Designing a minibinder against a Caballeronia ester cyclase

A glycine, with no side chain to cover it, sits in the middle of a surface helix on this ester cyclase from Caballeronia. That helix and its neighbouring loops form the site addressed here by a 69-residue minibinder. All structures and binding effects below come from computation rather than measurement.

Target, possibly one domain of the enzyme: MQLILSDIYRGYIACLNAQDWPNLGTFVHDTLHYNERALTLDDYREMLKKDFREIPDLFFDIRLLIEAPPRIAARLRFECAPKAVFMGLRIDGKRVVFCENVFYEFREGKIDTVWSVIDKAAIEAQL

Starting binder: QKVLTKSERRREKQKKYYIFFQALLRMKKGGKPGGGNGNVEYLIKAFLSADDDDDDLAAMLAAILAAAQ

Predicted structure:
Amino acid sequence: MQLILSDIYRGYIACLNAQDWPNLGTFVHDTLHYNERALTLDDYREMLKKDFREIPDLFFDIRLLIEAPPRIAARLRFECAPKAVFMGLRIDGKRVVFCENVFYEFREGKIDTVWSVIDKAAIEAQL
Amino acid sequence: QKVLTKSERRREKQKKYYIFFQALLRMKKGGKPGGGNGNVEYLIKAFLSADDDDDDLAAMLAAILAAAQ
């Protein structure tokens, strides 16, 4: 019985959307690189938890998924209302729509490296 | 019969996917052959292709949850 990377990645995104923080280590190594920063799993978990606190209606919606093992590329869409400031922008509960383009490298079925960019300009244009 | 928006259907399907995926992982850890004869990828593709209100989706979820016990 074998799972391919895209199946695992959909599981990871579903884990985030369920806010199932105790089980994040199923999908993410104990250490990883995030945008060239070395993080522990605990660091990564706390970063994501903070995102959900600041954006209570956050939902990761996969709009494009490209698998090229050991890598995944995805485009994620968000439609949500950050409570106060997000990415240095004063949102104050306005509903905004934006995307994140993100690359992942997996090692042994778990995320080892993440390169993420969020379309901040799209958010600014809606303010 | 409850009518959901497209956005609500996507959210609900992802919640069901997570339950389904966790059940598949439990089957692998337990060494049970319950879902092992079929290609796990085929089961996942079938799940992802089904509509959220599809009776087949509910049956698939029920079957995999039972097999994971």
């Amino acid at each position: 019985m074998q799972l391919i990377l895209s199946d695992i990645y959909r599981g990871y995104i579903a884990c985030l959307n369920a806010q199932d923080w105790p089980n994040l280590g199923t999908f993410v190594h104990d250490t990883l690189h995030y945008n060239e920063r070395a993080l522990t799993l605990d660091d990564y978990r706390e970063m994501l938890k903070k995102d959900f606190r600041e954006i209570p209606d956050l939902f990761f919606d996969i709009r494009l998924l490209i698998e090229a093992p050991p890598r995944i590329a995805a485009r994620l869409r968000f439609e949500c209302a950050p409570k106060a400031v997000f990415m240095g922008l004063r949102i104050d509960g306005k509903r905004v729509v934006f995307c994140e383009n993100v690359f992942y490298e997996f090692r042994e079925g778990k995320i080892d490296t993440v390169w993420s960019v969020i379309d901040k300009a799209a958010i600014e244009a809606q303010l | 019969q409850k009518v959901l928006t497209k956005s609500e259907r996507r959210r609900e399907k992802q919640k069901k996917y997570y339950i389904f995926f966790q059940a598949l992982l439990r089957m692998k850890k337990g060494g049970k052959p319950g879902g092992g004869n079929g290609n796990v990828e085929y089961l996942i593709k079938a799940f992802l292709s089904a509509d959220d209100d599809d009776d087949d989706l509910a049956a698939m979820l029920a079957a995999i949850l039972a097999a994971a016990q």

Each round makes substitutions in the best binder design so far and is judged against it.

Q: Binder Gly31, in a loop, and Lys45, in helix 2, have no steady target contact. What follows from Gly31 to Lys with Lys45 to Ala?

A: The variant is predicted to bind more weakly, and its pose is uncertain. Contacts do not explain the loss. The starting design stays.

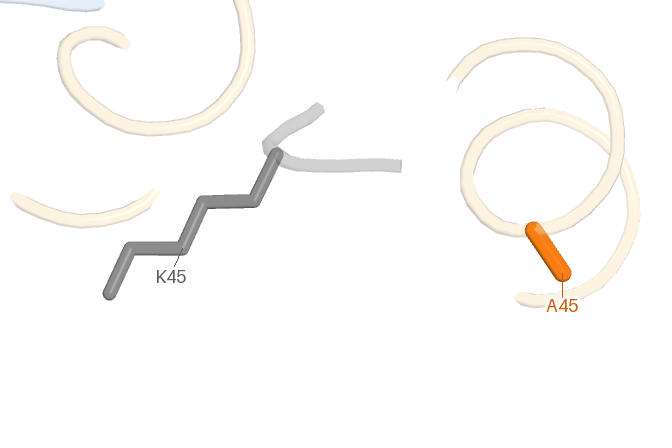
Lys45 to Ala, overlaid on the earlier pose, with the old side chain gray, the new one orange and no target residue (blue in other close-ups) near enough to draw. These views use one predicted model apiece and draw its polar contacts as dashes; the text goes by what most predictions agree on, which may be fewer bonds.

Q: In binder helix 1, Gln14 lies against target Ala14, Asn17 and Phe59, hydrogen bonding to Asn17 and the Phe60 backbone, while Lys28 grazes target Met1 and Leu3. How do Gln14 to Val and Lys28 to Val fare?

A: Predicted affinity falls sharply, with no reliable pose. Valine's side chain cannot hydrogen bond and suits helices poorly, so either substitution could be responsible. Both are dropped.

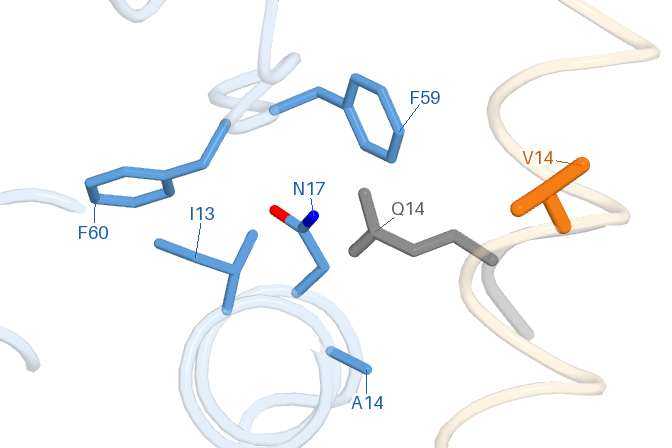
Gln14 to Val, overlaid on the earlier pose, near target Ala14, Asn17 and Phe59.

Q: Binder Gln22, in helix 1, only brushes target Asp20 and Asn23, and Gly31 has no steady partner. What about Gln22 to Lys with Gly31 to Lys?

A: The pair is predicted to improve binding and is carried forward. Lys22 forms a salt bridge with target Asp20, while Lys31 finds no steady contact. The charge pairing is a plausible reason, though it is not tested alone.

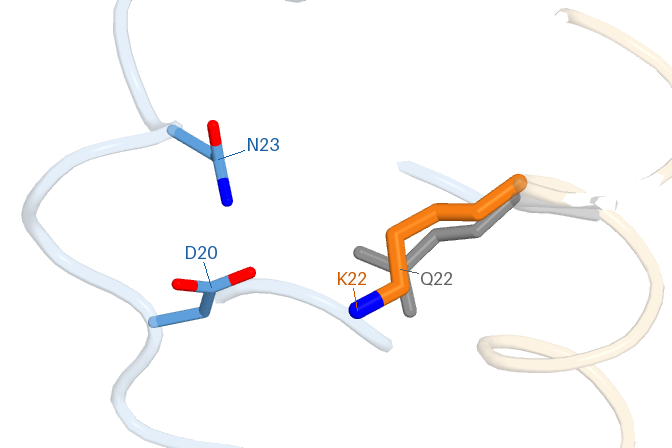
Gln22 to Lys beside target Asp20 and Asn23.

Q: Binder Tyr17, in helix 1, rests on target Arg10 and hydrogen bonds to the target's Asp7 backbone. What does Tyr17 to Met do?

A: It is predicted to diminish binding and is set aside. Met17 still touches target Arg10, but the hydrogen bond goes, as does binder Gln14's packing on target Asn17. The position probably benefits from tyrosine's combination of ring and hydroxyl.

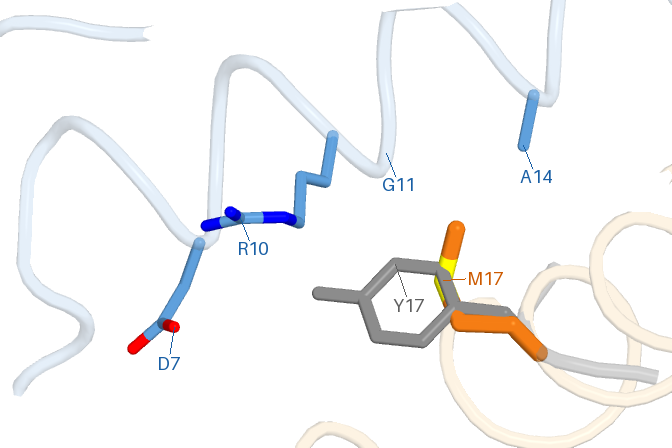
Tyr17 to Met near target Asp7, Arg10, Gly11 and Ala14.

Q: Binder Phe21, in helix 1, nestles among target Leu3, Ile8, Gly11 and Phe27. How does Phe21 to Ser turn out?

A: By the model, the variant is far less likely to bind, and it has no dependable pose. Glycine leaves room for a ring among these greasy side chains, and a small polar serine presumably leaves that space empty. Phe21 stays.

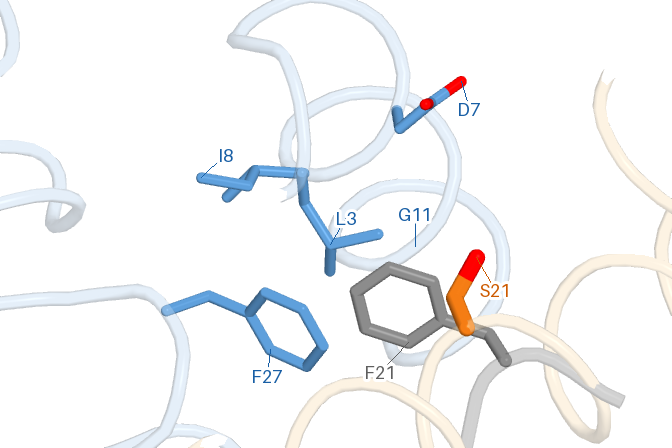
Phe21 to Ser among target Leu3, Ile8, Gly11 and Phe27.

Q: Binder Tyr17 contacts target Arg10 and the Asp7 backbone, and Lys28 skims target Met1. What comes of Tyr17 to Asp with Lys28 to Val?

A: The pair is predicted to impair binding severely, leaving the pose unresolved, and is dropped. Aspartate might pair with target Arg10, but it lacks the ring and brings negative charge near target Asp7. Val28 may share the blame.

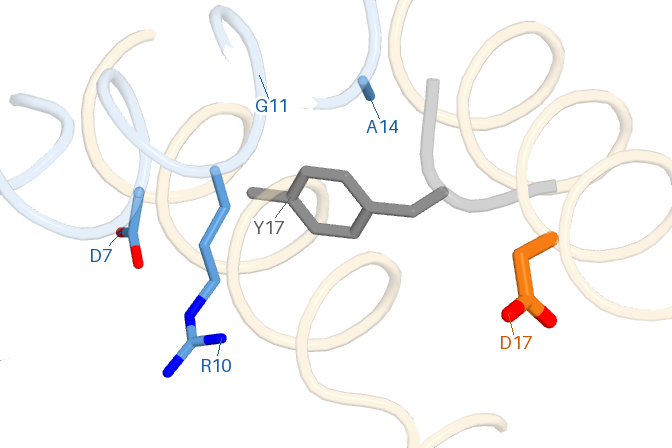
Tyr17 to Asp, overlaid on the earlier pose, near target Asp7 and Arg10.

Q: Binder Arg11, in helix 1, leans on target Phe59, and Phe21 covers the hydrophobic patch around target Gly11. What happens with Arg11 to Phe and Phe21 to Leu?

A: Predicted affinity drops steeply, and no trustworthy pose emerges. Leucine may fill the patch less well than a flat ring, though losing the arginine could also matter. Neither is kept.

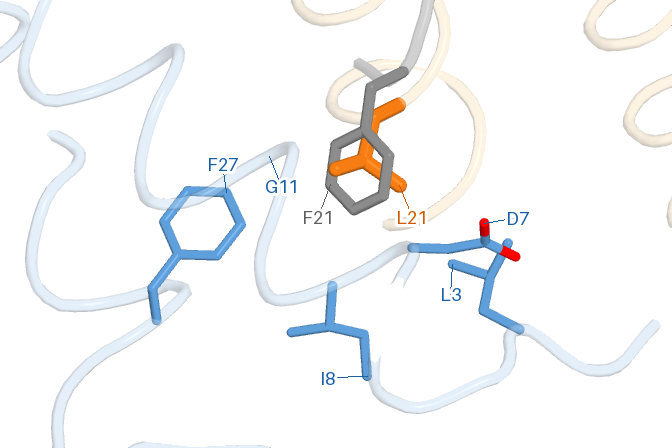
Phe21 to Leu facing target Leu3, Ile8, Gly11 and Phe27.

Q: Binder Tyr18, in helix 1, spans target Ala14, Cys15, Ala18, Asp20 and Phe27 and hydrogen bonds to Asp20, while Ile44, in helix 2, touches target Asp7. What about Tyr18 to Ala with Ile44 to Ala?

A: This design is predicted to bind much more weakly, without a credible pose, and is discarded. Losing tyrosine's broad coverage seems the likelier cause, but the two effects are not separated.

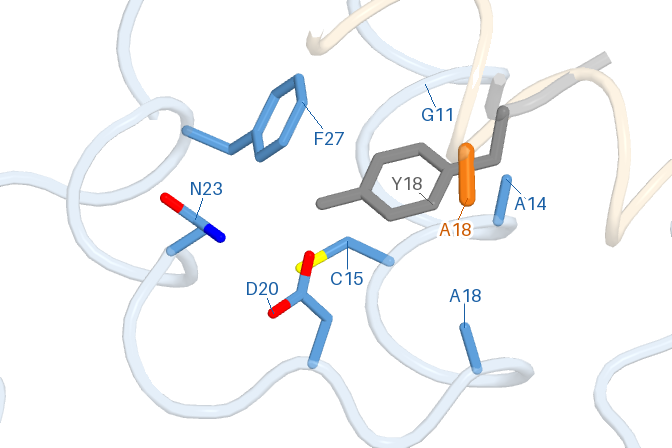
Tyr18 to Ala near target Ala14, Cys15, Ala18, Asp20 and Phe27.

Q: Binder Gln14 sits against target Ala14, Asn17 and Phe59, and Lys22 pairs with target Asp20. How do Gln14 to Asn and Lys22 to Leu compare?

A: Predicted binding is about the same, so the best design so far stands. Asn14 keeps those neighbours and hydrogen bonds to target Asn17 and the Ala14 backbone. Leu22 has no steady contact, and binder Tyr17 loses its hydrogen bond. Gains may offset losses, or the salt bridge may matter little.

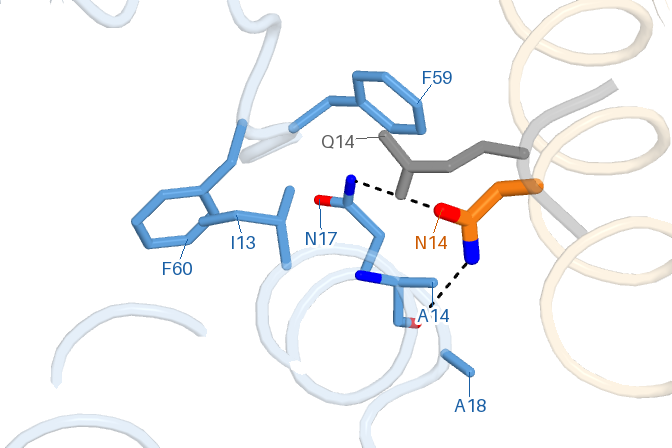
Gln14 to Asn beside target Ala14, Asn17 and Phe59.

Q: Binder Phe21 meets target Leu3, Ile8, Gly11 and Phe27, and Leu25, a turn along, barely reaches target Leu3 and Thr26. What results from Phe21 to Leu with Leu25 to Ala?

A: The model makes binding much less likely and cannot place the binder with confidence. Both substitutions remove hydrophobic bulk, and a second setback involving Leu21 suggests the ring matters. The pair is dropped.

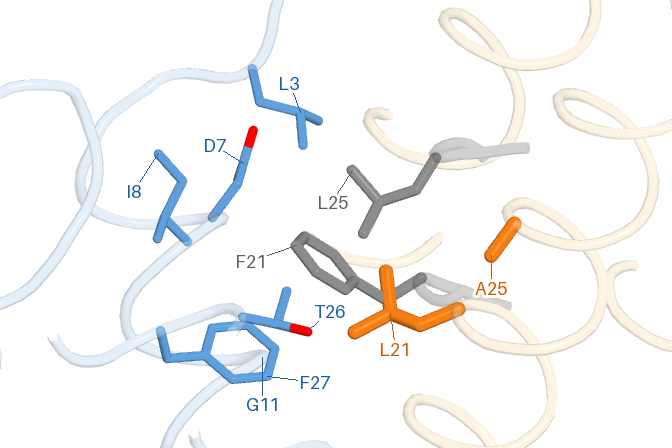
Phe21 to Leu and Leu25 to Ala near target Leu3, Ile8, Thr26 and Phe27.

Q: Binder Arg10, in helix 1, forms a salt bridge with target Asp61 close to the like-charged Arg63, and Tyr17 contacts target Arg10 and Asp7. What do Arg10 to Lys and Tyr17 to Gln bring?

A: They are predicted to diminish binding greatly, with the pose in doubt, and are not retained. Lysine keeps the charge but lacks arginine's forked tip, and glutamine lacks tyrosine's ring. Either loss could account for it.

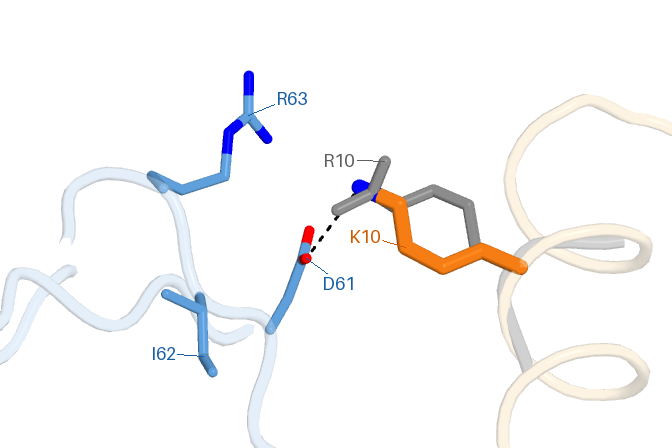
Arg10 to Lys near target Asp61, Ile62 and Arg63.

Q: Binder Arg10 and Lys22 form salt bridges with target Asp61 and Asp20, respectively. What is the effect of Arg10 to His with Lys22 to Thr?

A: Predicted affinity falls a long way, no firm pose is found, and both are dropped. Since replacing Lys22 was tolerated alongside Asn14, suspicion rests more on the short, mostly neutral histidine.

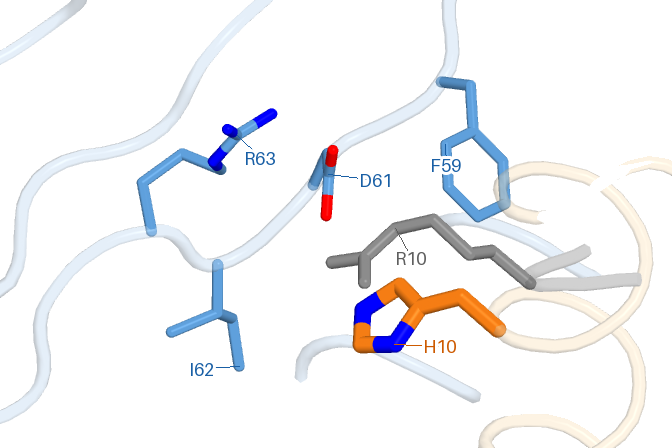
Arg10 to His near target Phe59, Asp61 and Arg63.

Q: Binder Ala63, in helix 3, makes no steady target contact. What does Ala63 to Lys do?

A: It is predicted to boost binding and joins the best design so far. Lys63 lies against target Met1 and forms a salt bridge with target Asp7. Binder Asp56 now pairs with target Arg10 and binder Leu24 meets target Leu3, while binder Ile44 leaves target Asp7. The long, positive side chain probably helps draw helix 3 onto complementary charges.

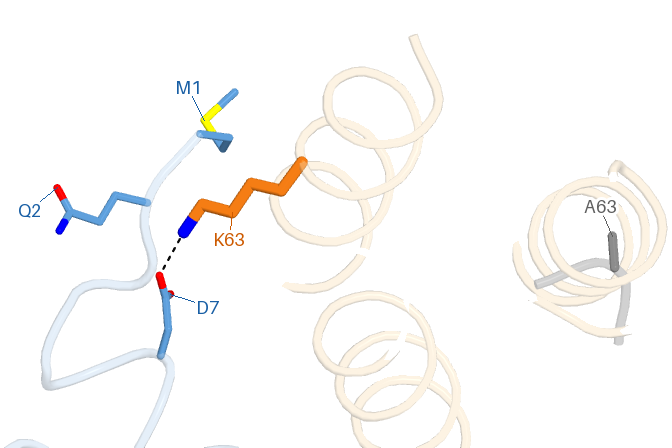
Ala63 to Lys, with the old binder overlaid on the new pose, beside target Met1, Gln2 and Asp7.

Q: Binder Gln14 touches target Ala14 and Phe59 and hydrogen bonds to Asn17 and the Ala14 backbone, while Asn39, in helix 2, has no steady partner. How do Gln14 to Ser and Asn39 to Val fare?

A: The variant is predicted to bind more tightly, and both are kept. Ser14 retains the hydrogen bond to target Asn17 and the contact with Phe59, and binder Tyr18 gains packing on target Phe27. A smaller polar residue may let the helix settle better, though Val39, with no steady contact, could contribute indirectly.

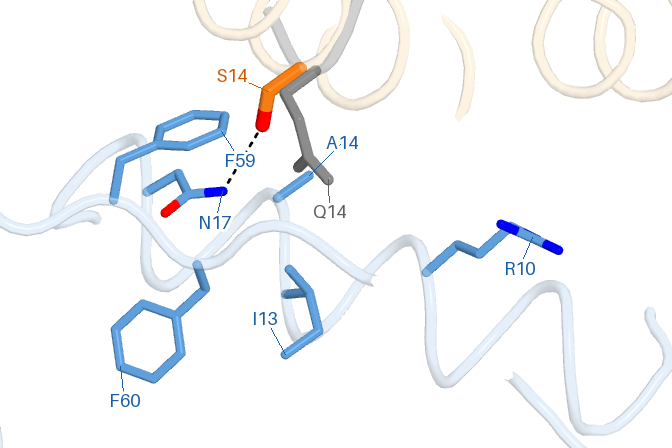
Gln14 to Ser near target Ala14, Asn17 and Phe59.

Q: Binder Leu65, in helix 3, has no steady contact with the target. What follows from Leu65 to Val?

A: Predicted affinity is essentially unchanged, and the substitution is not adopted. Binder Lys63 adds packing on target Asp7, but Val65 stays off the interface, which probably explains the indifference.

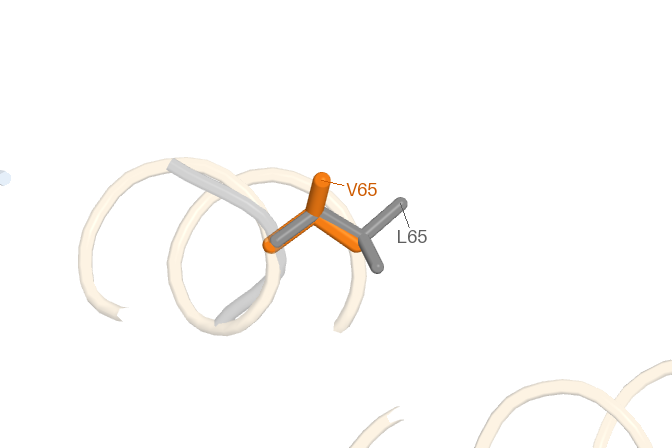
Leu65 to Val, with no target residue close enough to draw.

Q: Binder Leu24, in helix 1, rests against target Leu3. What about Leu24 to Ile?

A: It is predicted to impair binding, so leucine stays. Ile24 only grazes target Leu3, and two helix 3 contacts vanish: binder Asp56 with target Arg10, and binder Met60 with target Asp7. Branching nearer the backbone may shorten the reach and shift the helices.

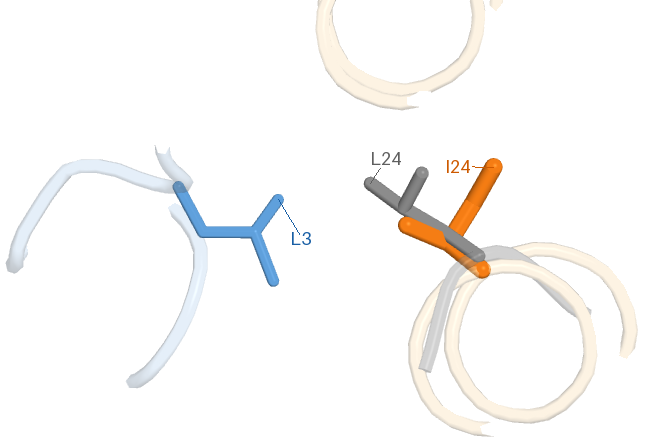
Leu24 to Ile beside target Leu3.

The best design overall carries Gln14 to Ser, Gln22 to Lys, Gly31 to Lys, Asn39 to Val and Ala63 to Lys. It is predicted to bind far more tightly than the start, with a confidently modelled interface.

Final binder: QKVLTKSERRREKSKKYYIFFKALLRMKKGKKPGGGNGVVEYLIKAFLSADDDDDDLAAMLAKILAAAQ

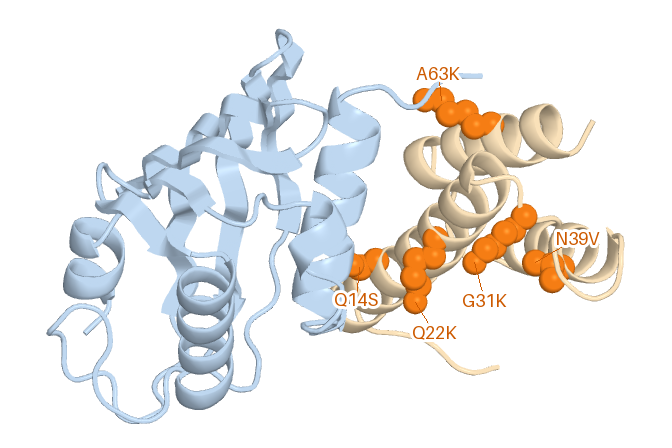
The final complex, with the target pale blue, the binder pale orange and the substituted side chains as orange spheres.

The predictions favor an aromatic core on binder helix 1: Phe21 over target Gly11 and its hydrophobic neighbours, Tyr17 against target Arg10, and, on less direct evidence, Tyr18 reaching target Asp20. Beside it, they favor Leu24 on target Leu3 and a small polar residue at binder position 14 that hydrogen bonds to target Asn17.

At the rim, they favor opposite charges: binder Arg10 with target Asp61, binder Lys63 with target Asp7, and binder Asp56 with target Arg10. Binder Lys22 is less certain, since its salt bridge is absent from the final model. They argue against replacing the aromatic rings, putting isoleucine at binder position 24 and, more tentatively, replacing binder Arg10 or placing valine at binder positions 14 or 28.